The target is immunity protein 8 of a polymorphic toxin system from Roseibium.

Target sequence: MTGKLYVVRWEFSYAGNGFQPIFDIREIPPADDLTMLARLTINDTGKFYGDDFGITILCGRDRYNVRQSGKQKASWKFIKCERFDPDEVEAQILALVDRCASDRFEQWMDCLRKHFNWEYEGMKPAPY

Starting nanobody, numbered sequentially along the chain: QVQLVESGGGLVQAGDSLTLSCAASGRDLDDYQVGWFRQHPGKEREFVASIWWDVGATYYADSVKGRFTISRDDVKNMVYLQMNSLKPEDTAVYYCAALRSFFRPFSPENIDYWGQGTQVTVSS

Computed backbone of the complex, before any changes:
């Protein structure tokens, strides 16, 4: 039986409003060009706890703000859009999360870390 | 540890241009967002501009977009804020700031390192 993943908290921010947090993607003004940070709390229980995962949404001309890396340090994760559409962005995020569903913690955690920036990426595990 | 030192502030007339500089030392900045905040008298610090060091992407508050340009020099570990078409409402103490995170917003509560600040005064 395949487990299910839940996004239990959505947080968005963008530079135009000074990175003030927005919790409903539909409150973000329509724009042809947009760069937006999404921070998601994801778990397999649906309860309000868990690790945060980030992804950057690049819409319109902002898709070209990211230089190509010749250094092989491309750790940033992106969704690229022709224009900002909140329904489509939400659907793409949920599709990525649903692709990672597994009834084993390590499996869905490893999958999420492939598609998102995990808040503890690169940190050493605590003894407990 | 990252150390940040601002320079280039001063008194200018409305419509003038001014360039702020921030020297960063102590670490490789590849994992950092670096940028500028400003603090108007009696108010909290507000975001002005940022650059994602490794990828070079730049971001601006709506109030300065089109007038201000942030840039960096990888070799010298310098961050610049070119301020054009200055207005009296741009009068503030400007702070260089650095945040080591790819997904946390570049906001005052998240900033890891602050500079000392440099005063910019724009007279009518």
């Amino acid at each position: 039986m395949t487990g299910k993943l839940y996004v239990v908290r959505w947080e968005f921010s963008y530079a135009g409003n000074g990175f003030q947090p927005i919790f409903d993607i539909r409150e973000i003004p329509p724009a042809d060009d947009l760069t937006m940070l999404a921070r998601l709390t994801i778990n397999d229980t649906g309860k309000f706890y868990g690790d945060d995962f980030g992804i950057t949404i690049l819409c319109g001309r902002d898709r070209y703000n990211v230089r190509q890396s010749g250094k092989q340090k491309a750790s940033w994760k992106f969704i690229k859009c022709e224009r900002f559409d909140p329904d489509e962005v939400e659907a793409q995020i949920l599709a990525l999360v649903d692709r990672c569903a597994s009834d084993r913690f390590e499996q869905w955690m490893d999958c999420l870390r492939k598609h998102f920036n995990w808040e503890y990426e690169g940190m050493k595990p605590a003894p407990y | 540890q990252v150390q940040l030192v601002e320079s280039g502030g001063g008194l200018v007339q409305a419509g003038d241009s001014l360039t702020l500089s921030c020297a960063a030392s102590g670490r490789d900045l590849d994992d950092y967002q670096v940028g500028w905040f400003r603090q108007h008298p009696g108010k909290e610090r507000e975001f002005v501009a940022s650059i994602w060091w490794d990828v070079g992407a730049t971001y601006y508050a709506d109030s300065v977009k089109g007038r201000f340009t942030i840039s960096r020099d990888d070799v010298k570990n310098m961050v610049y804020l070119q301020m054009n078409s200055l207005k009296p409402e741009d009068t503030a103490v400007y702070y260089c700031a650095a945040l080591r995170s790819f997904f946390r917003p570049f906001s005052p509560e998240n900033i890891d390192y602050w500079g000392q600040g440099t005063q910019v005064t724009v007279s009518s």

Nothing here is measured: all structures and effects on binding are model predictions.

## Round 1: Position 106

Could you say whether serine in place of the binder's Phe106, in CDR3, favours binding?

Result: No, it is predicted to be unfavourable. An aromatic ring gives way to a small polar group, but neither design docks reliably, so contacts cannot explain the loss.

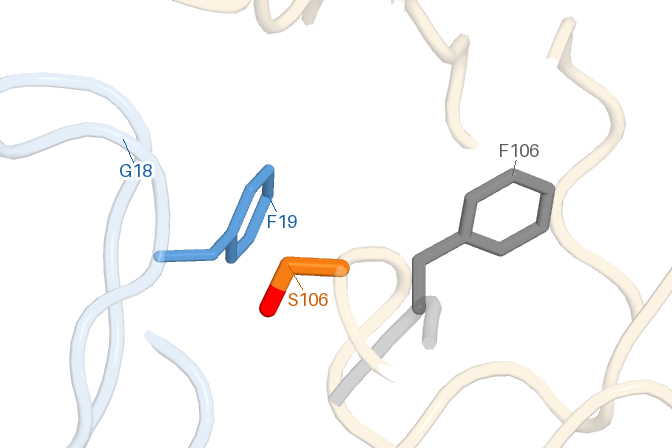
Serine (orange) in place of Phe106 (gray) near target Gly18 and Phe19 (blue), with the old binder overlaid on the new pose. Dashes in these pictures mark polar contacts in a single prediction; the discussion ignores those that don't recur across predictions.

## Round 2: Position 103

Which direction does binding move with leucine in place of CDR3's Phe103?

Result: Downward, in the model. Leucine is hydrophobic but lacks the ring, which may matter, though the pose remains uncertain.

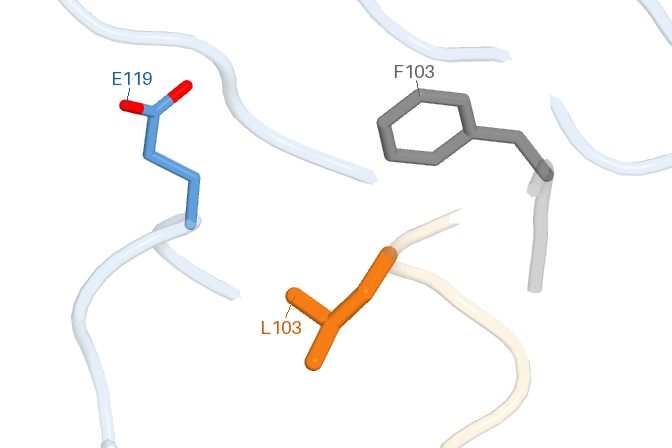
Leucine in place of Phe103 near target Glu119, with the old binder overlaid on the new pose.

## Round 3: Position 52

How does affinity change with tyrosine in place of CDR2's Trp52?

Result: Predicted affinity falls. Tyrosine offers less nonpolar surface, but there is no dependable pose to show what it touches.

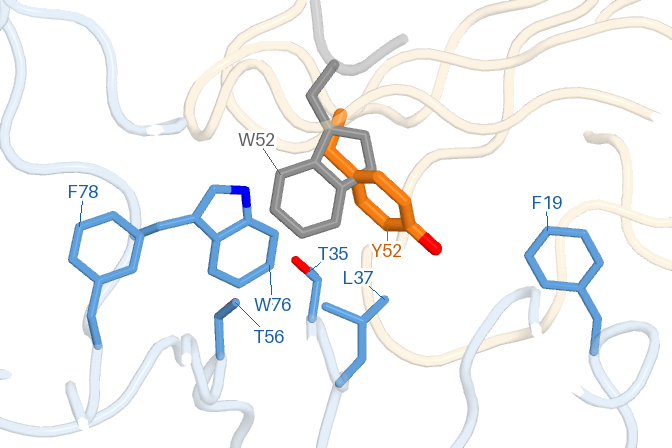
Tyrosine in place of Trp52 near target Leu37, Trp76 and Phe78.

## Round 4: Positions 54, 55 and 57

Do tyrosine, isoleucine and leucine in place of CDR2's Asp54, Val55 and Ala57 push affinity up or down?

Result: Neither direction, it seems from the prediction. The loop becomes more hydrophobic without settling the pose. The starting nanobody remains the working design.

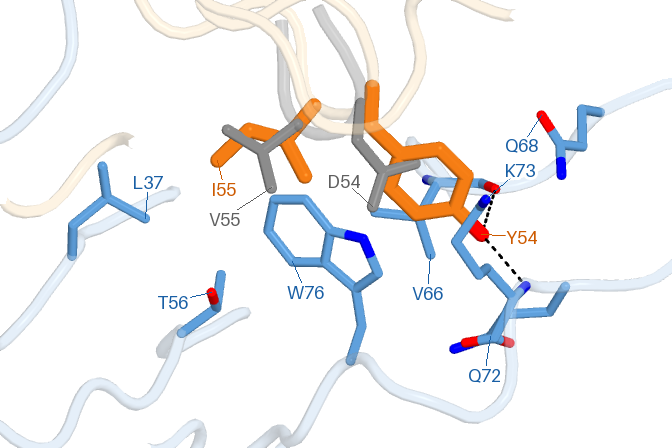
Tyrosine and isoleucine in place of Asp54 and Val55 near target Val66, Lys73 and Trp76, with the old binder overlaid on the new pose.

## Round 5: Positions 54, 59 and 104

Are tyrosine in place of Asp54, phenylalanine in place of Tyr59 and tyrosine in place of Arg104 favourable for the binder?

Result: Yes, the prediction is favourable, and this becomes the working design. A credible pose emerges. In CDR2, Tyr54 hydrogen-bonds to the backbone of target Lys71 and lies against Gln72, Lys73 and Ala74. Binder Phe59 meets target Ala15 and Thr35, whose methyl groups suit a nonpolar ring. CDR3's Tyr104 only grazes target Leu37, Arg39 and Glu119. This round cannot apportion the credit.

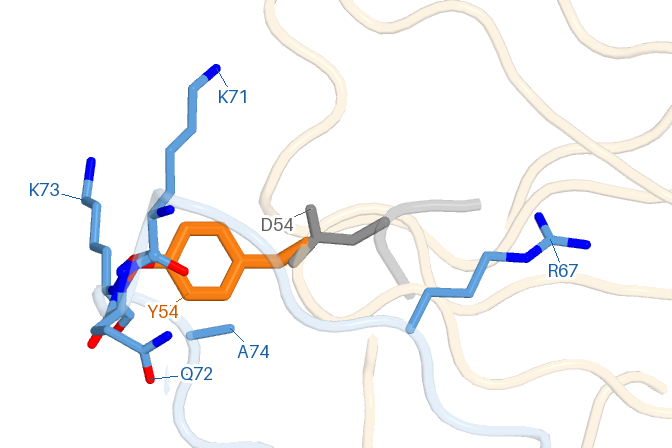
Tyrosine in place of Asp54 near target Lys71, Gln72, Lys73 and Ala74.

## Round 6: Positions 55, 103 and 107

Which way does binding move with leucine, asparagine and valine in place of binder Val55, Phe103 and Ser107?

Result: Sharply downward, the model predicts. Val55 rested on target Trp76, Phe103 on target Arg39, Asp52, Phe53, Gly54 and Glu119, and Ser107 brushed target Gly18 and Phe19. The pose now becomes uncertain. Losing the well-surrounded ring is a plausible cause, but it is not isolated.

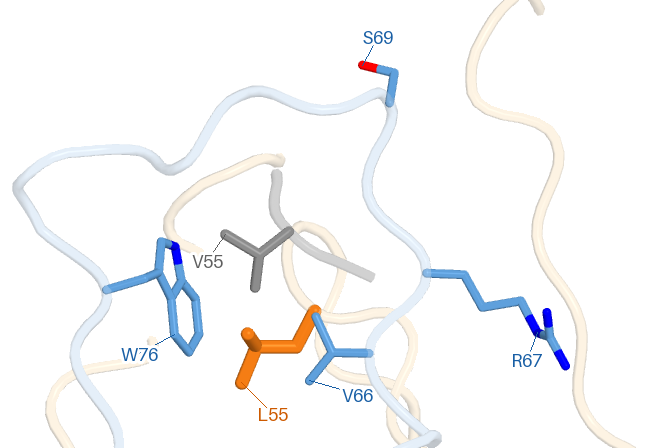
Leucine in place of Val55 near target Val66, Arg67 and Trp76.

## Round 7: Position 103

What happens to affinity with tryptophan in place of binder Phe103?

Result: Predicted affinity falls. No reliable pose remains, perhaps because the larger ring fits poorly among target Arg39, Phe53 and Glu119.

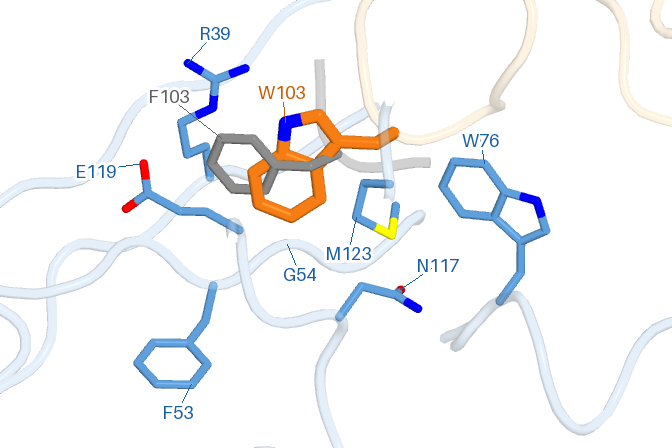
Tryptophan in place of Phe103 near target Arg39, Phe53 and Glu119.

## Round 8: Position 106

Does leucine in place of binder Phe106 push affinity up or down?

Result: Down, by prediction. Phe106 lay against target Phe19, whereas the variant has no settled pose. Hydrophobicity alone seems a poor substitute for two rings meeting.

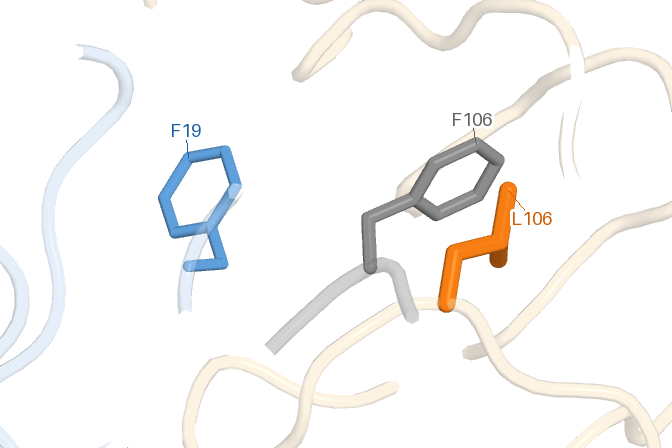
Leucine in place of Phe106 near target Phe19.

## Round 9: Position 106

Is arginine in place of binder Phe106 a favourable substitution?

Result: No, it is modelled as unfavourable. Docking is again uncertain. Like serine and leucine, arginine lacks the aromatic ring that target Phe19 appears to prefer here.

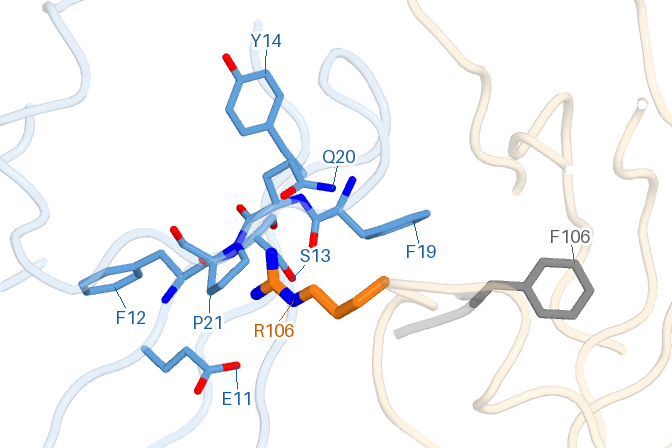
Arginine in place of Phe106 near target Ser13, Phe19 and Gln20, with the variant overlaid on the earlier pose.

## Round 10: Position 102

Which direction does binding move with tyrosine in place of CDR3's Phe102?

Result: Strongly upward in the model, giving a new working design. The ring keeps its contact with target Trp76, and the additions lie elsewhere: Phe59 reaches target Phe19, Phe103 meets target Trp118, and Tyr104 hydrogen-bonds to target Glu119. The added hydroxyl has no evident target partner, so it may help indirectly by seating the loop.

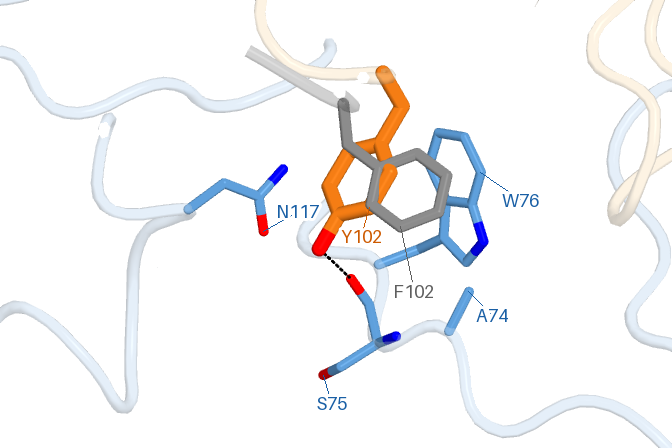
Tyrosine in place of Phe102 near target Ala74, Trp76 and Asn117.

## Round 11: Positions 102, 103 and 106

How does affinity respond to phenylalanine in place of binder Tyr102, with leucines in place of Phe103 and Phe106?

Result: Predicted affinity falls steeply. Phe102 touches target Ser75 and Asn117 as well as Trp76, but Leu103 loses target Gly54, Asn117 and Trp118, and Leu106 lets go of target Phe19. A new salt bridge from binder Asp30 to target Arg67 apparently cannot compensate.

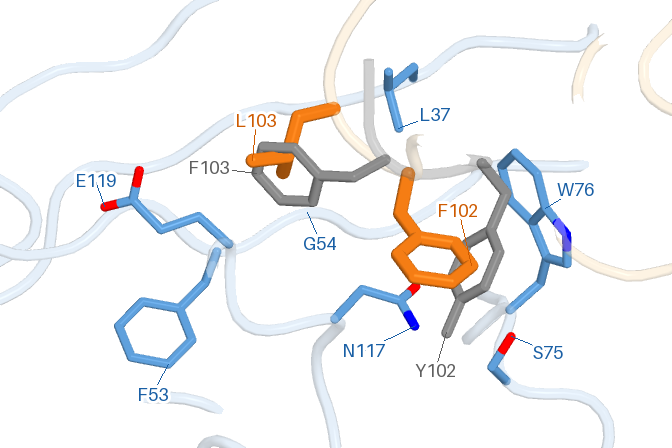
Phenylalanine and leucine in place of Tyr102 and Phe103 near target Phe53, Trp76 and Asn117.

## Round 12: Position 105

Does aspartate in place of CDR3's Pro105 send affinity up or down?

Result: Far down, the model says. Proline sat against target Phe19, and without it the pose is unreliable. Aspartate may both loosen the loop and bring charge to a nonpolar contact.

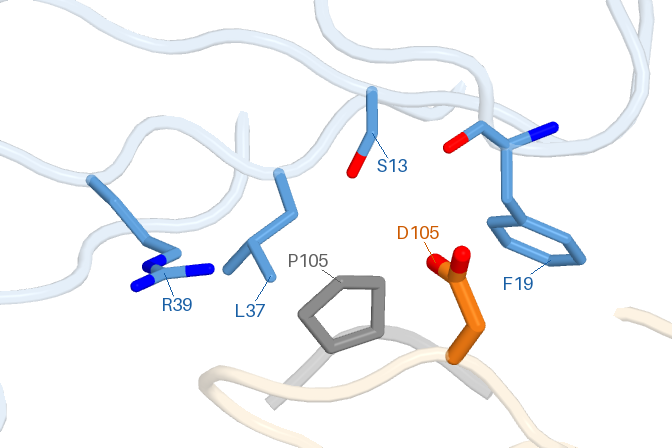
Aspartate in place of Pro105 near target Phe19, Leu37 and Arg39.

## Round 13: Position 105

Would you call glutamate in place of binder Pro105 favourable?

Result: No, it is predicted to be highly unfavourable. The longer acid also leaves docking unresolved, suggesting that extra reach cannot replace proline's rigid ring beside target Phe19.

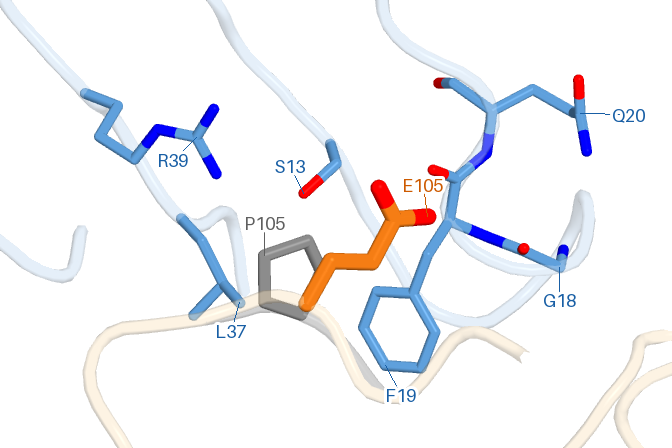
Glutamate in place of Pro105 near target Phe19 and Arg39, with the variant overlaid on the earlier pose.

## Round 14: Position 104

Where does binding go with arginine in place of binder Tyr104?

Result: Steeply downward, as computed. The hydrogen bond and packing with target Glu119 vanish, and arginine merely skims target Leu37 and Arg39. Binder Phe103 also loses target Trp118. Arginine forms no salt bridge with Glu119, possibly because Arg39 repels it. This reversal isolates the value of Tyr104 in the working design.

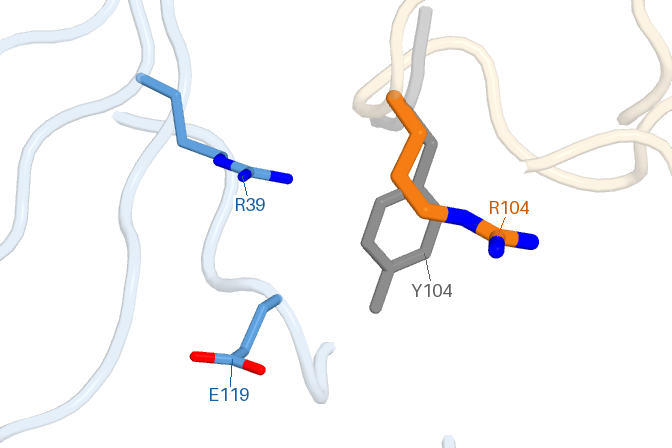
Arginine in place of Tyr104 near target Arg39 and Glu119.

## Round 15: Positions 102, 103 and 106

How does affinity change with serine, leucine and isoleucine in place of binder Tyr102, Phe103 and Phe106?

Result: Predicted affinity drops greatly. The pose shifts. Ser102 still touches target Trp76 and hydrogen-bonds to target Asn117, but Leu103 loses target Gly54 and Trp118, and Ile106 finds no lasting partner. Removing three rings probably sacrifices too much packing.

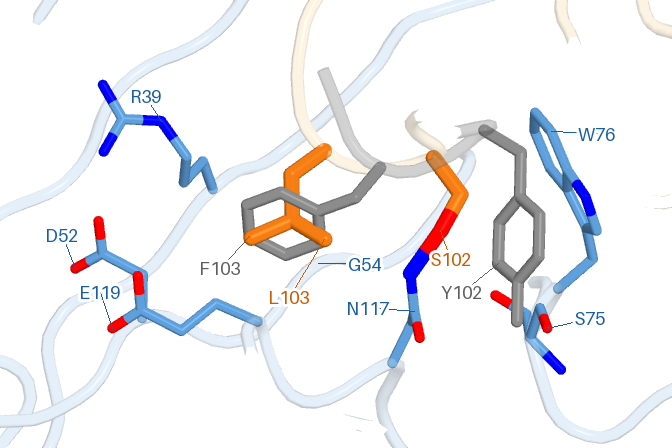
Serine and leucine in place of Tyr102 and Phe103 near target Arg39, Trp76 and Asn117.

## Round 16: Position 57

Does leucine in place of CDR2's Ala57 push affinity up or down?

Result: Up, the model predicts, and the substitution is kept. Alanine scarcely reached target Asn65, while leucine nestles against target Thr35, Leu58, Asn65 and Val66, apparently filling a partly hydrophobic patch. Binder Asp28 gains a salt bridge with target Lys73, and Tyr54 leaves target Gln72 and hydrogen-bonds to target Ser69. Round 4 included this leucine without a gain, so its benefit probably depends on the surrounding sequence.

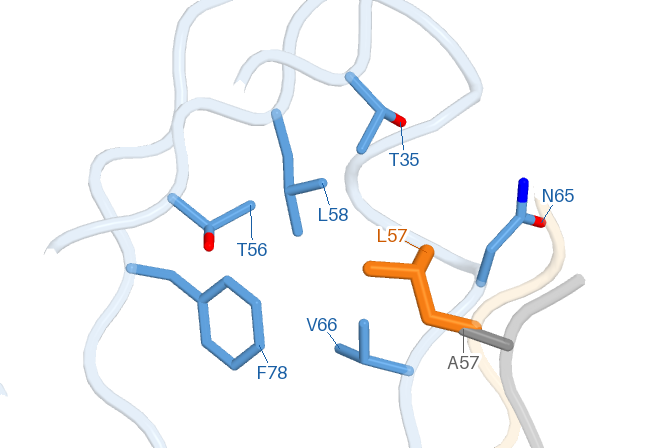
Leucine in place of Ala57 near target Thr35, Leu58, Asn65 and Val66.

## What the predictions favour

The best design carries the substitutions from rounds 5, 10 and 16: QVQLVESGGGLVQAGDSLTLSCAASGRDLDDYQVGWFRQHPGKEREFVASIWWYVGLTFYADSVKGRFTISRDDVKNMVYLQMNSLKPEDTAVYYCAALRSYFYPFSPENIDYWGQGTQVTVSS

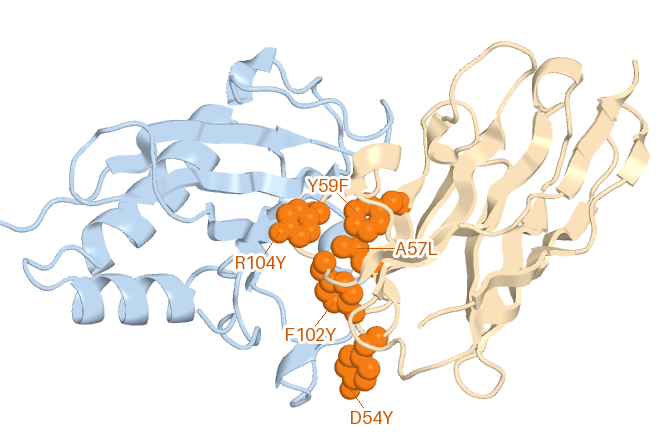
The final complex, with the target pale blue, the binder pale orange and side chains that differ from the start as orange spheres.

This design is predicted to bind far better than the starting nanobody. The predictions favour a run of rings in CDR3: Tyr102 against target Trp76, Phe103 among target Arg39, Phe53 and Trp118, Tyr104 hydrogen-bonded to target Glu119, and Pro105 and Phe106 on target Phe19.

In CDR2, they favour Trp52 against target Leu37, Trp76 and Phe78, and leucine's nonpolar reach at 57. Binder Tyr54 and Phe59 add contacts, though neither is tested alone. CDR1's Asp28, Asp30 and Asp31, never varied, supply salt bridges to target Lys71 and Lys73.

The binder substitutions to avoid, by prediction, are tyrosine at 52, losing the hydroxyl at 102, leucine or tryptophan at 103, arginine at 104, acids at 105, and serine, leucine or arginine at 106.